Substitutions in an antibody Fv modelled against a SWIM zinc finger protein

The target was a zinc finger SWIM domain-containing protein from Halobacteriales.

Target sequence: MSTTTSYDDALATRPFKHAIDRRDRRALSERLVVLEHGPDVYRVYSEDGTEYLVDIRTPSCTCPDFMYRDADCKHIRRARIEAGEHDLDSLAATVDGTIEKLDDHIANLAAQRAELVRLQRDIDRFGDDA

Starting Fv: VH: QVQLVQSGAEVKKPGASVKVSCKASGYTFTDYFIHWVRQAPGQGLEWMGYIDPDDGYTKYAQNFQDRVTMTRDTSISTAYMELSRLRSDDTAVYYCARPGTPGLRGLFLSYWGQGTTVTVSS VL: DIVMSQSPSSLSASVGDRVTITCKSSQSLRLEQFGLYYLAWYQQKPGKSPKLLIYWASSLASGVPDRFSGSGSGTDFTLTISSLQPEDFATYYCQQAGKYSTFGQGTKLEIK

Here is the predicted structure of the unmutated complex.
Amino acid sequence: MSTTTSYDDALATRPFKHAIDRRDRRALSERLVVLEHGPDVYRVYSEDGTEYLVDIRTPSCTCPDFMYRDADCKHIRRARIEAGEHDLDSLAATVDGTIEKLDDHIANLAAQRAELVRLQRDIDRFGDDA
Amino acid sequence: QVQLVQSGAEVKKPGASVKVSCKASGYTFTDYFIHWVRQAPGQGLEWMGYIDPDDGYTKYAQNFQDRVTMTRDTSISTAYMELSRLRSDDTAVYYCARPGTPGLRGLFLSYWGQGTTVTVSS
Amino acid sequence: DIVMSQSPSSLSASVGDRVTITCKSSQSLRLEQFGLYYLAWYQQKPGKSPKLLIYWASSLASGVPDRFSGSGSGTDFTLTISSLQPEDFATYYCQQAGKYSTFGQGTKLEIK
């Protein structure tokens, strides 16, 4: 039982964080503008107008996340999404599964709360009879 | 607006460790890598490594791989570089630096700390 | 590691001179399909932190006078100062900004 998740850990975004790559979340949620530059090559603009050059095949990007960490950055992922070459079905299934797990956690916490409310009323009845 | 303010000068003996701090202000600390670069007296610039403050990912130059540790504390927007088993040839000015605005400038060091002099002598 | 070799190691010049400093890398600095080179130039004055002058081999950093220019491709790069000013006497460094960054050994530019 020493491995039992603490209350704070259970409320953390751990299931969401582990299930959904942060780069996928940012590729979907951020205001990125994708313009075609050539075959499989795109100009991706961030909200502030910053330009990134992206090749979705190699892949490559001029951003520090790709250049430093060798990661499929949010720009590559967004360009692939816009080109119809990103596995959105798998991501959607993962998101759906994560939501279901969170709903289960919410239901469990609600049941625990309801039990304590009942106990609170029982204690109050004891005080009333005294 | 963007500032990197480093901790003060250090005097150390061989075999000791030193930990230099770099406090960032004027921007979102977790959005930009922090690089560390040193310069021995009369010598050129030597890249030591970088840290991604967002998740703590690091990459170190080969010569420092077994002696350097880079960390950060996002609650106070501060990066740290610790160099252990100090030798006299580790005497240098140590700089932290941040890349410029993301995009085409995002790989190149536009903002530099004032430098921290570390002297290693017996 | 990519070795960056600067030439010359030191240079004496007069105000108004055209100055050329070269930097050679042990491997191509070409960023694949974009025609960009991850090469930068920095200026450093005694007792001061370095200052970025040129990025992506040829792009002028903000606030840098247009007498500074960068050129080159592949492994061979050049920093040019078209008309040297008194404030340009400094040490200049090239840098490759790849996964394991490295600097050239520096070129000290002195008053003749």

Numbering is sequential along each chain and follows no antibody scheme. The site on the target included helical residues R22, R26, P64, D65 and M67 to R69, strand residues V41 and G49 to D55, and loop residues such as D48, T62 and D70. All structures and effects on binding described here were computed by a predictive model, and none was measured in a laboratory. Each variant was made from and compared with the template, the best design up to that point.

1. Heavy-chain D55->T ranked lower than the starting design. The CDR-H2 aspartate had formed a salt bridge with target R69, which neutral threonine cannot make. That loss was a plausible cause, although the variant could not be placed reliably on the target.

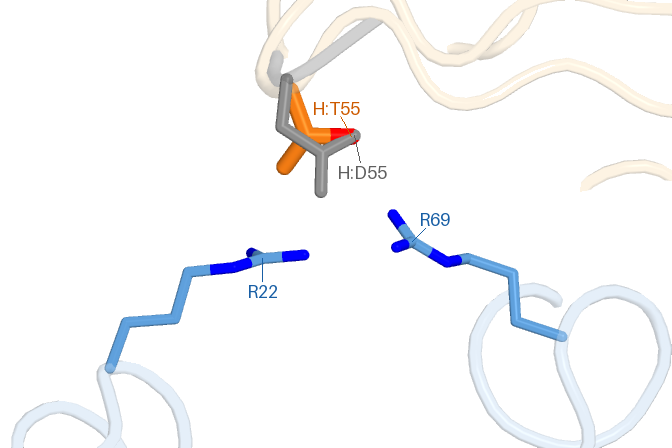
Heavy-chain D55->T overlaid on the template's pose, with the old side chain in gray, the new one in orange and target R22 and R69 in blue. Only one of the repeated predictions is pictured each time, with dashes for its possible hydrogen bonds; the description keeps to bonds found in a majority of the models.

2. Heavy-chain Y57->T was predicted to be harmful. This CDR-H2 tyrosine had rested against target R69. The model gave no dependable arrangement for the variant, but a short, branched threonine probably could not replace the broad surface that a ring offers an arginine.

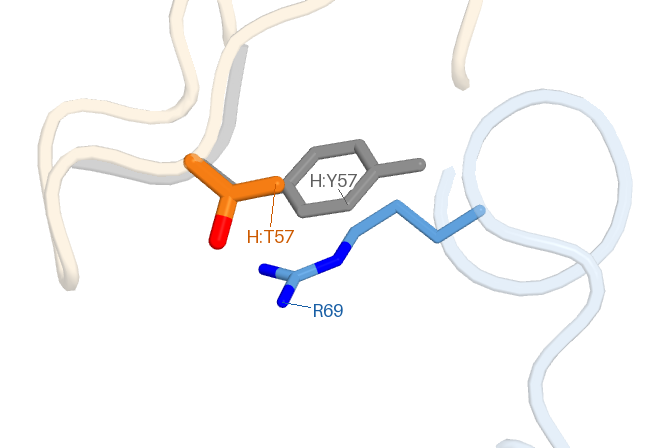
Heavy-chain Y57->T overlaid on the template's pose, beside target R69.

3. Heavy-chain Y32->H scored above the starting design and became the template. Neither residue at this CDR-H1 position touched the target consistently, but light-chain W56 gained contact with target T62. The benefit was therefore probably indirect, perhaps through a shift in how the Fv sat.

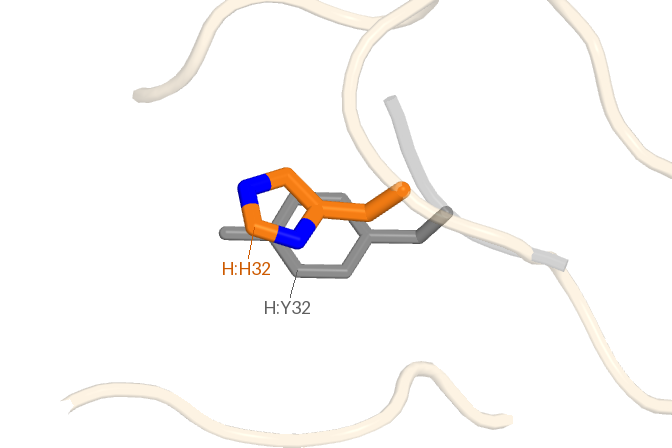
Heavy-chain Y32->H, with no target residue near enough to be drawn.

4. With heavy-chain F33->L, predicted binding was far weaker. The CDR-H1 phenylalanine had lain against target P64, Y68 and R69, whereas the variant yielded no trustworthy complex. Since leucine is also hydrophobic, the result suggested that the size and flat shape of the ring mattered.

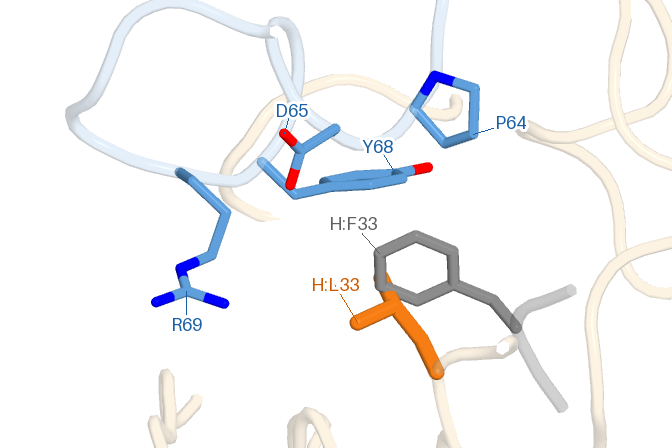
Heavy-chain F33->L with target P64, D65, Y68 and R69.

5. Heavy-chain D52->Y ranked far lower than the template. The CDR-H2 aspartate had paired with target R69, despite lying near the like charge of target D65. The variant's placement was uncertain, but losing the salt bridge and adding a bulky ring presumably outweighed any relief from repulsion.

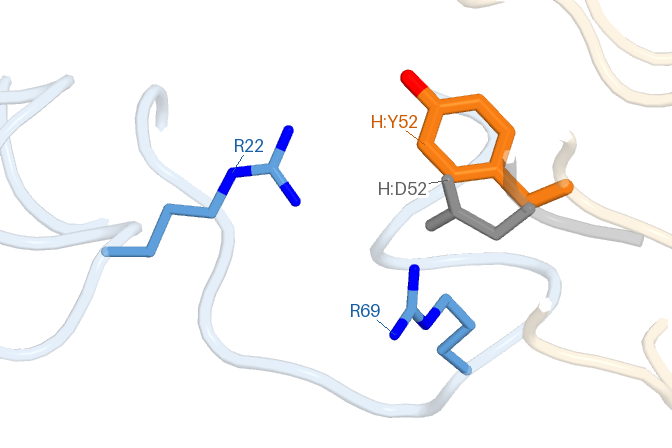
Heavy-chain D52->Y with target R22 and R69.

6. Light-chain W56->H underperformed by a wide margin in silico. In the template, this CDR-L2 tryptophan leaned on target T62. The smaller, more polar histidine may have been unable to maintain that packing, though no reliable pose was available to show it.

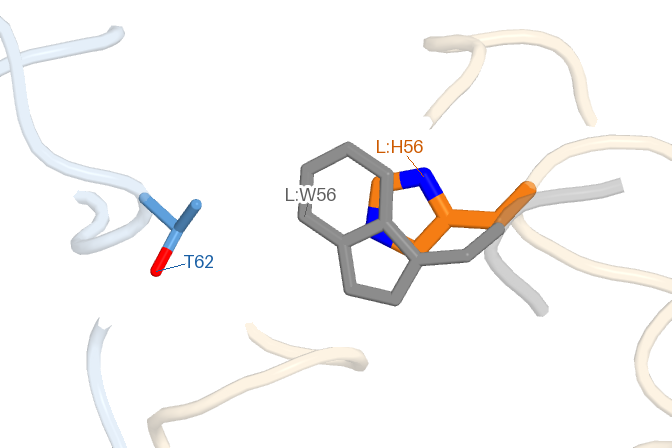
Light-chain W56->H beside target T62.

7. Heavy-chain Y57->D scored below the template. The aspartate kept contact with target R69 and added a salt bridge to it, and heavy-chain D52 also packed against that arginine. However, heavy-chain F33 lost contact with target P64, and heavy-chain H35 lost its hydrogen bond to target Y68. Together with the threonine variant, this suggested that the tyrosine helped seat the surrounding interface in a way that an added charge pair could not.

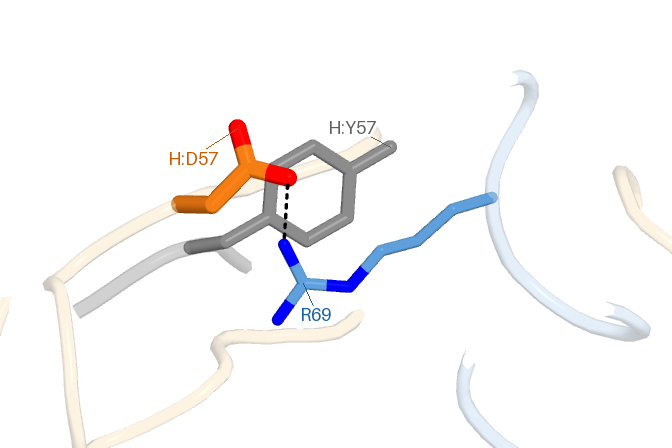
Heavy-chain Y57->D beside target R69.

8. Heavy-chain S110->G was predicted to be helpful and was carried forward. This CDR-H3 position had no persistent target contact before or after. Elsewhere, heavy-chain D31 gained a salt bridge with target R26 while approaching the like-charged target E30, and light-chain K99 moved its packing from target D70 to Y68. Target Y68 lost its backbone hydrogen bond with heavy-chain Y50 and its contact with heavy-chain P99. Glycine may have allowed a loop conformation that made this exchange favorable overall.

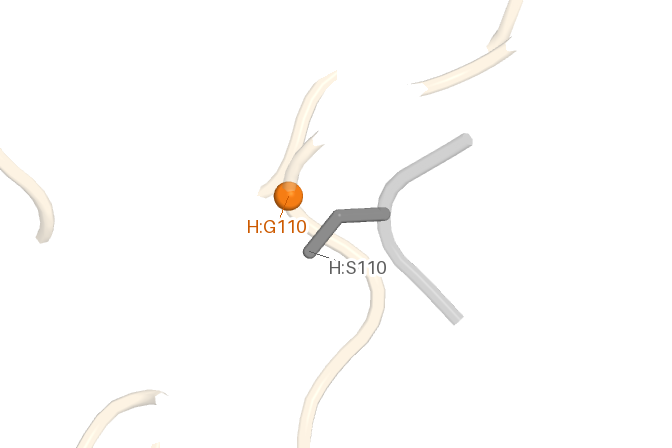
Heavy-chain S110->G, with no target residue within drawing distance.

9. Predicted binding was much weaker after heavy-chain G100->Y. The CDR-H3 glycine had only grazed target T50, and the tyrosine found no steady partner. Several changes seen in the previous variant were reversed: heavy-chain D31 left target R26 and E30, light-chain K99 left target Y68, and heavy-chain Y50 regained its hydrogen bond. A large side chain here may have disturbed the loop's shape.

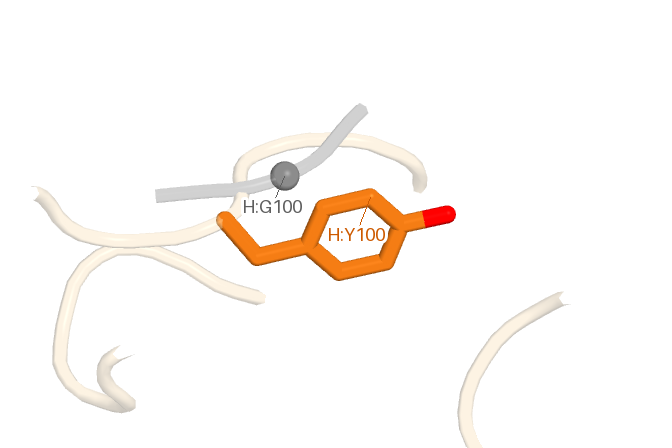
Heavy-chain G100->Y, with no target residue close enough to appear.

10. Heavy-chain L109->F was predicted to be harmless, ranking about level with the template, and was not retained. The CDR-H3 leucine had made no consistent contact, and phenylalanine merely brushed target Y68. Heavy-chain F33 gained packing against target D65 and heavy-chain Y50 bonded to the backbone of target Y68, but these additions brought no evident advantage.

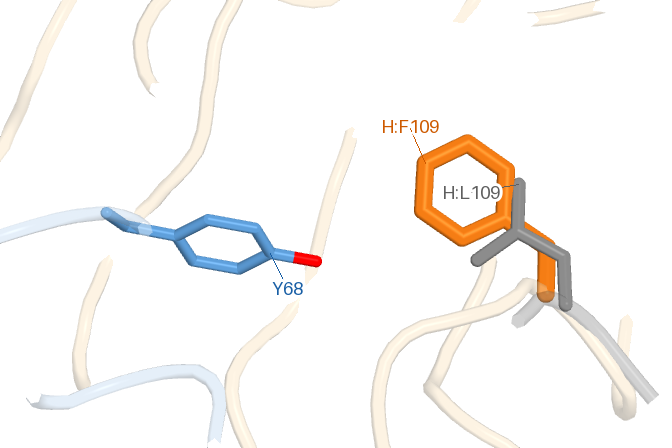
Heavy-chain L109->F beside target Y68.

11. Heavy-chain P102->G outperformed the template in silico and replaced it. The CDR-H3 proline had sat against target G49, whereas glycine made a hydrogen bond to target T50 through its own backbone. Proline restricts the main chain and lacks an amide hydrogen, so its removal probably let the loop fit the target strand better.

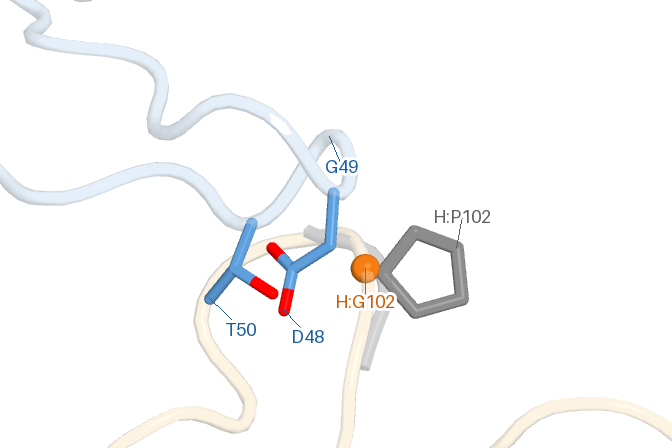
Heavy-chain P102->G with target D48, G49 and T50.

12. Light-chain Y37->N left predicted binding essentially unchanged, and the template was kept. Neither side chain at this CDR-L1 position engaged the target steadily, which was consistent with its tolerance of a smaller residue.

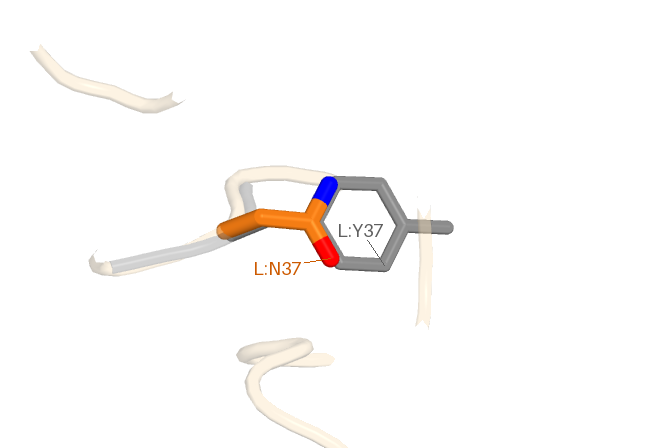
Light-chain Y37->N, with no target residue near enough to be shown.

13. Heavy-chain L107->N ranked lower. The CDR-H3 leucine had nestled against target P64, M67 and Y68. Asparagine retained packing only with P64, although it hydrogen-bonded to the backbone of target T62 and, through its own backbone, to target Y68. Heavy-chain H32 gained a hydrogen bond to target D48, while heavy-chain T30 and H35 lost theirs to target R26 and Y68, respectively. The new polar contacts apparently did not compensate for poorer coverage of a largely hydrophobic patch.

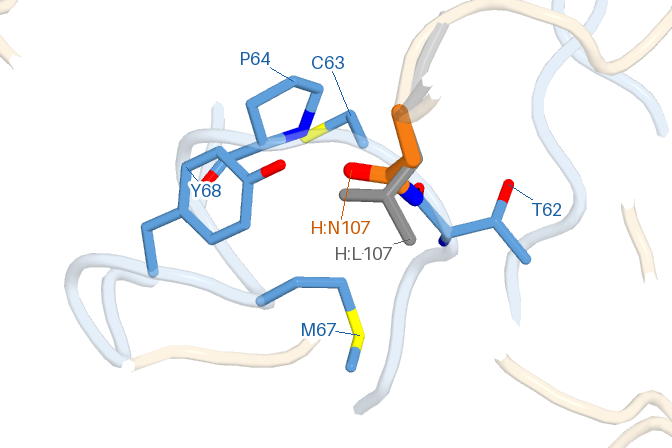
Heavy-chain L107->N with target T62, C63, P64, M67 and Y68.

14. Heavy-chain G103->A scored about the same as the template and was not adopted. The CDR-H3 glycine had shared a main-chain hydrogen bond with target E51, which alanine touched only lightly. The flanking heavy-chain G102 and L104 formed main-chain bonds to that residue instead, probably offsetting the loss.

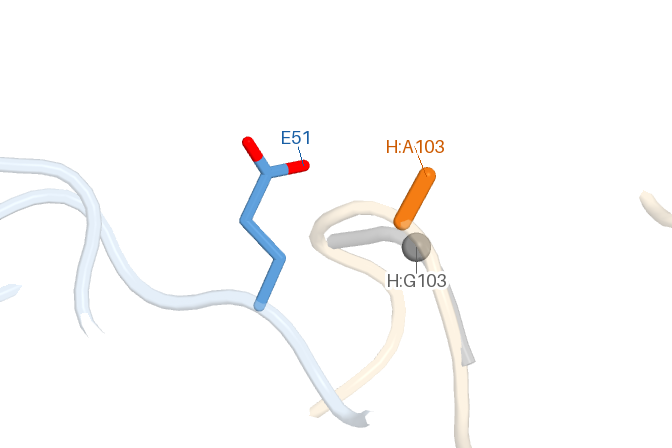
Heavy-chain G103->A beside target E51.

The best design overall was variant 11, carrying heavy-chain Y32->H + S110->G + P102->G. It ranked far higher than the starting Fv, and its interface was predicted with confidence.

Final Fv: VH: QVQLVQSGAEVKKPGASVKVSCKASGYTFTDHFIHWVRQAPGQGLEWMGYIDPDDGYTKYAQNFQDRVTMTRDTSISTAYMELSRLRSDDTAVYYCARPGTGGLRGLFLGYWGQGTTVTVSS VL: DIVMSQSPSSLSASVGDRVTITCKSSQSLRLEQFGLYYLAWYQQKPGKSPKLLIYWASSLASGVPDRFSGSGSGTDFTLTISSLQPEDFATYYCQQAGKYSTFGQGTKLEIK

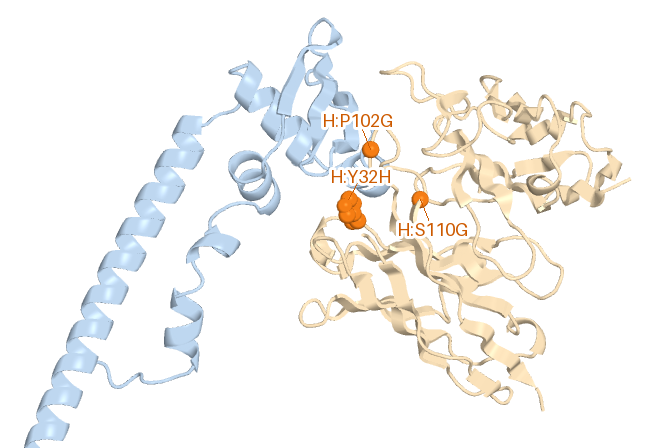
The whole final complex, with the target in pale blue, the Fv in pale orange and the side chains that differ from the start as orange spheres.

Taken together, the predictions favored acidic residues facing the target's arginines, with heavy-chain D31, D52, D54 and D55 engaging target R22, R26 and R69. They favored aromatic rings at heavy-chain 33 and 57 around target R69, tryptophan at light-chain 56 against target T62, and a hydrophobic leucine at heavy-chain 107 over target P64, M67 and Y68. Heavy-chain H35 bonded to target Y68 and light-chain F34 packed broadly around target L53 to T62, although neither position was varied. In CDR-H3, the model preferred glycine at heavy-chain 100, 102 and 110, with the loop's backbone bonding to the target strand, while histidine at heavy-chain 32 seemed to help indirectly. The predictions disfavored shrinking the contacting aromatics, removing the acids at heavy-chain 52 or 55, adding bulk at heavy-chain 100, and exchanging the packing residues at heavy-chain 57 or 107 for small polar or charged ones, even when a new salt bridge or hydrogen bond resulted.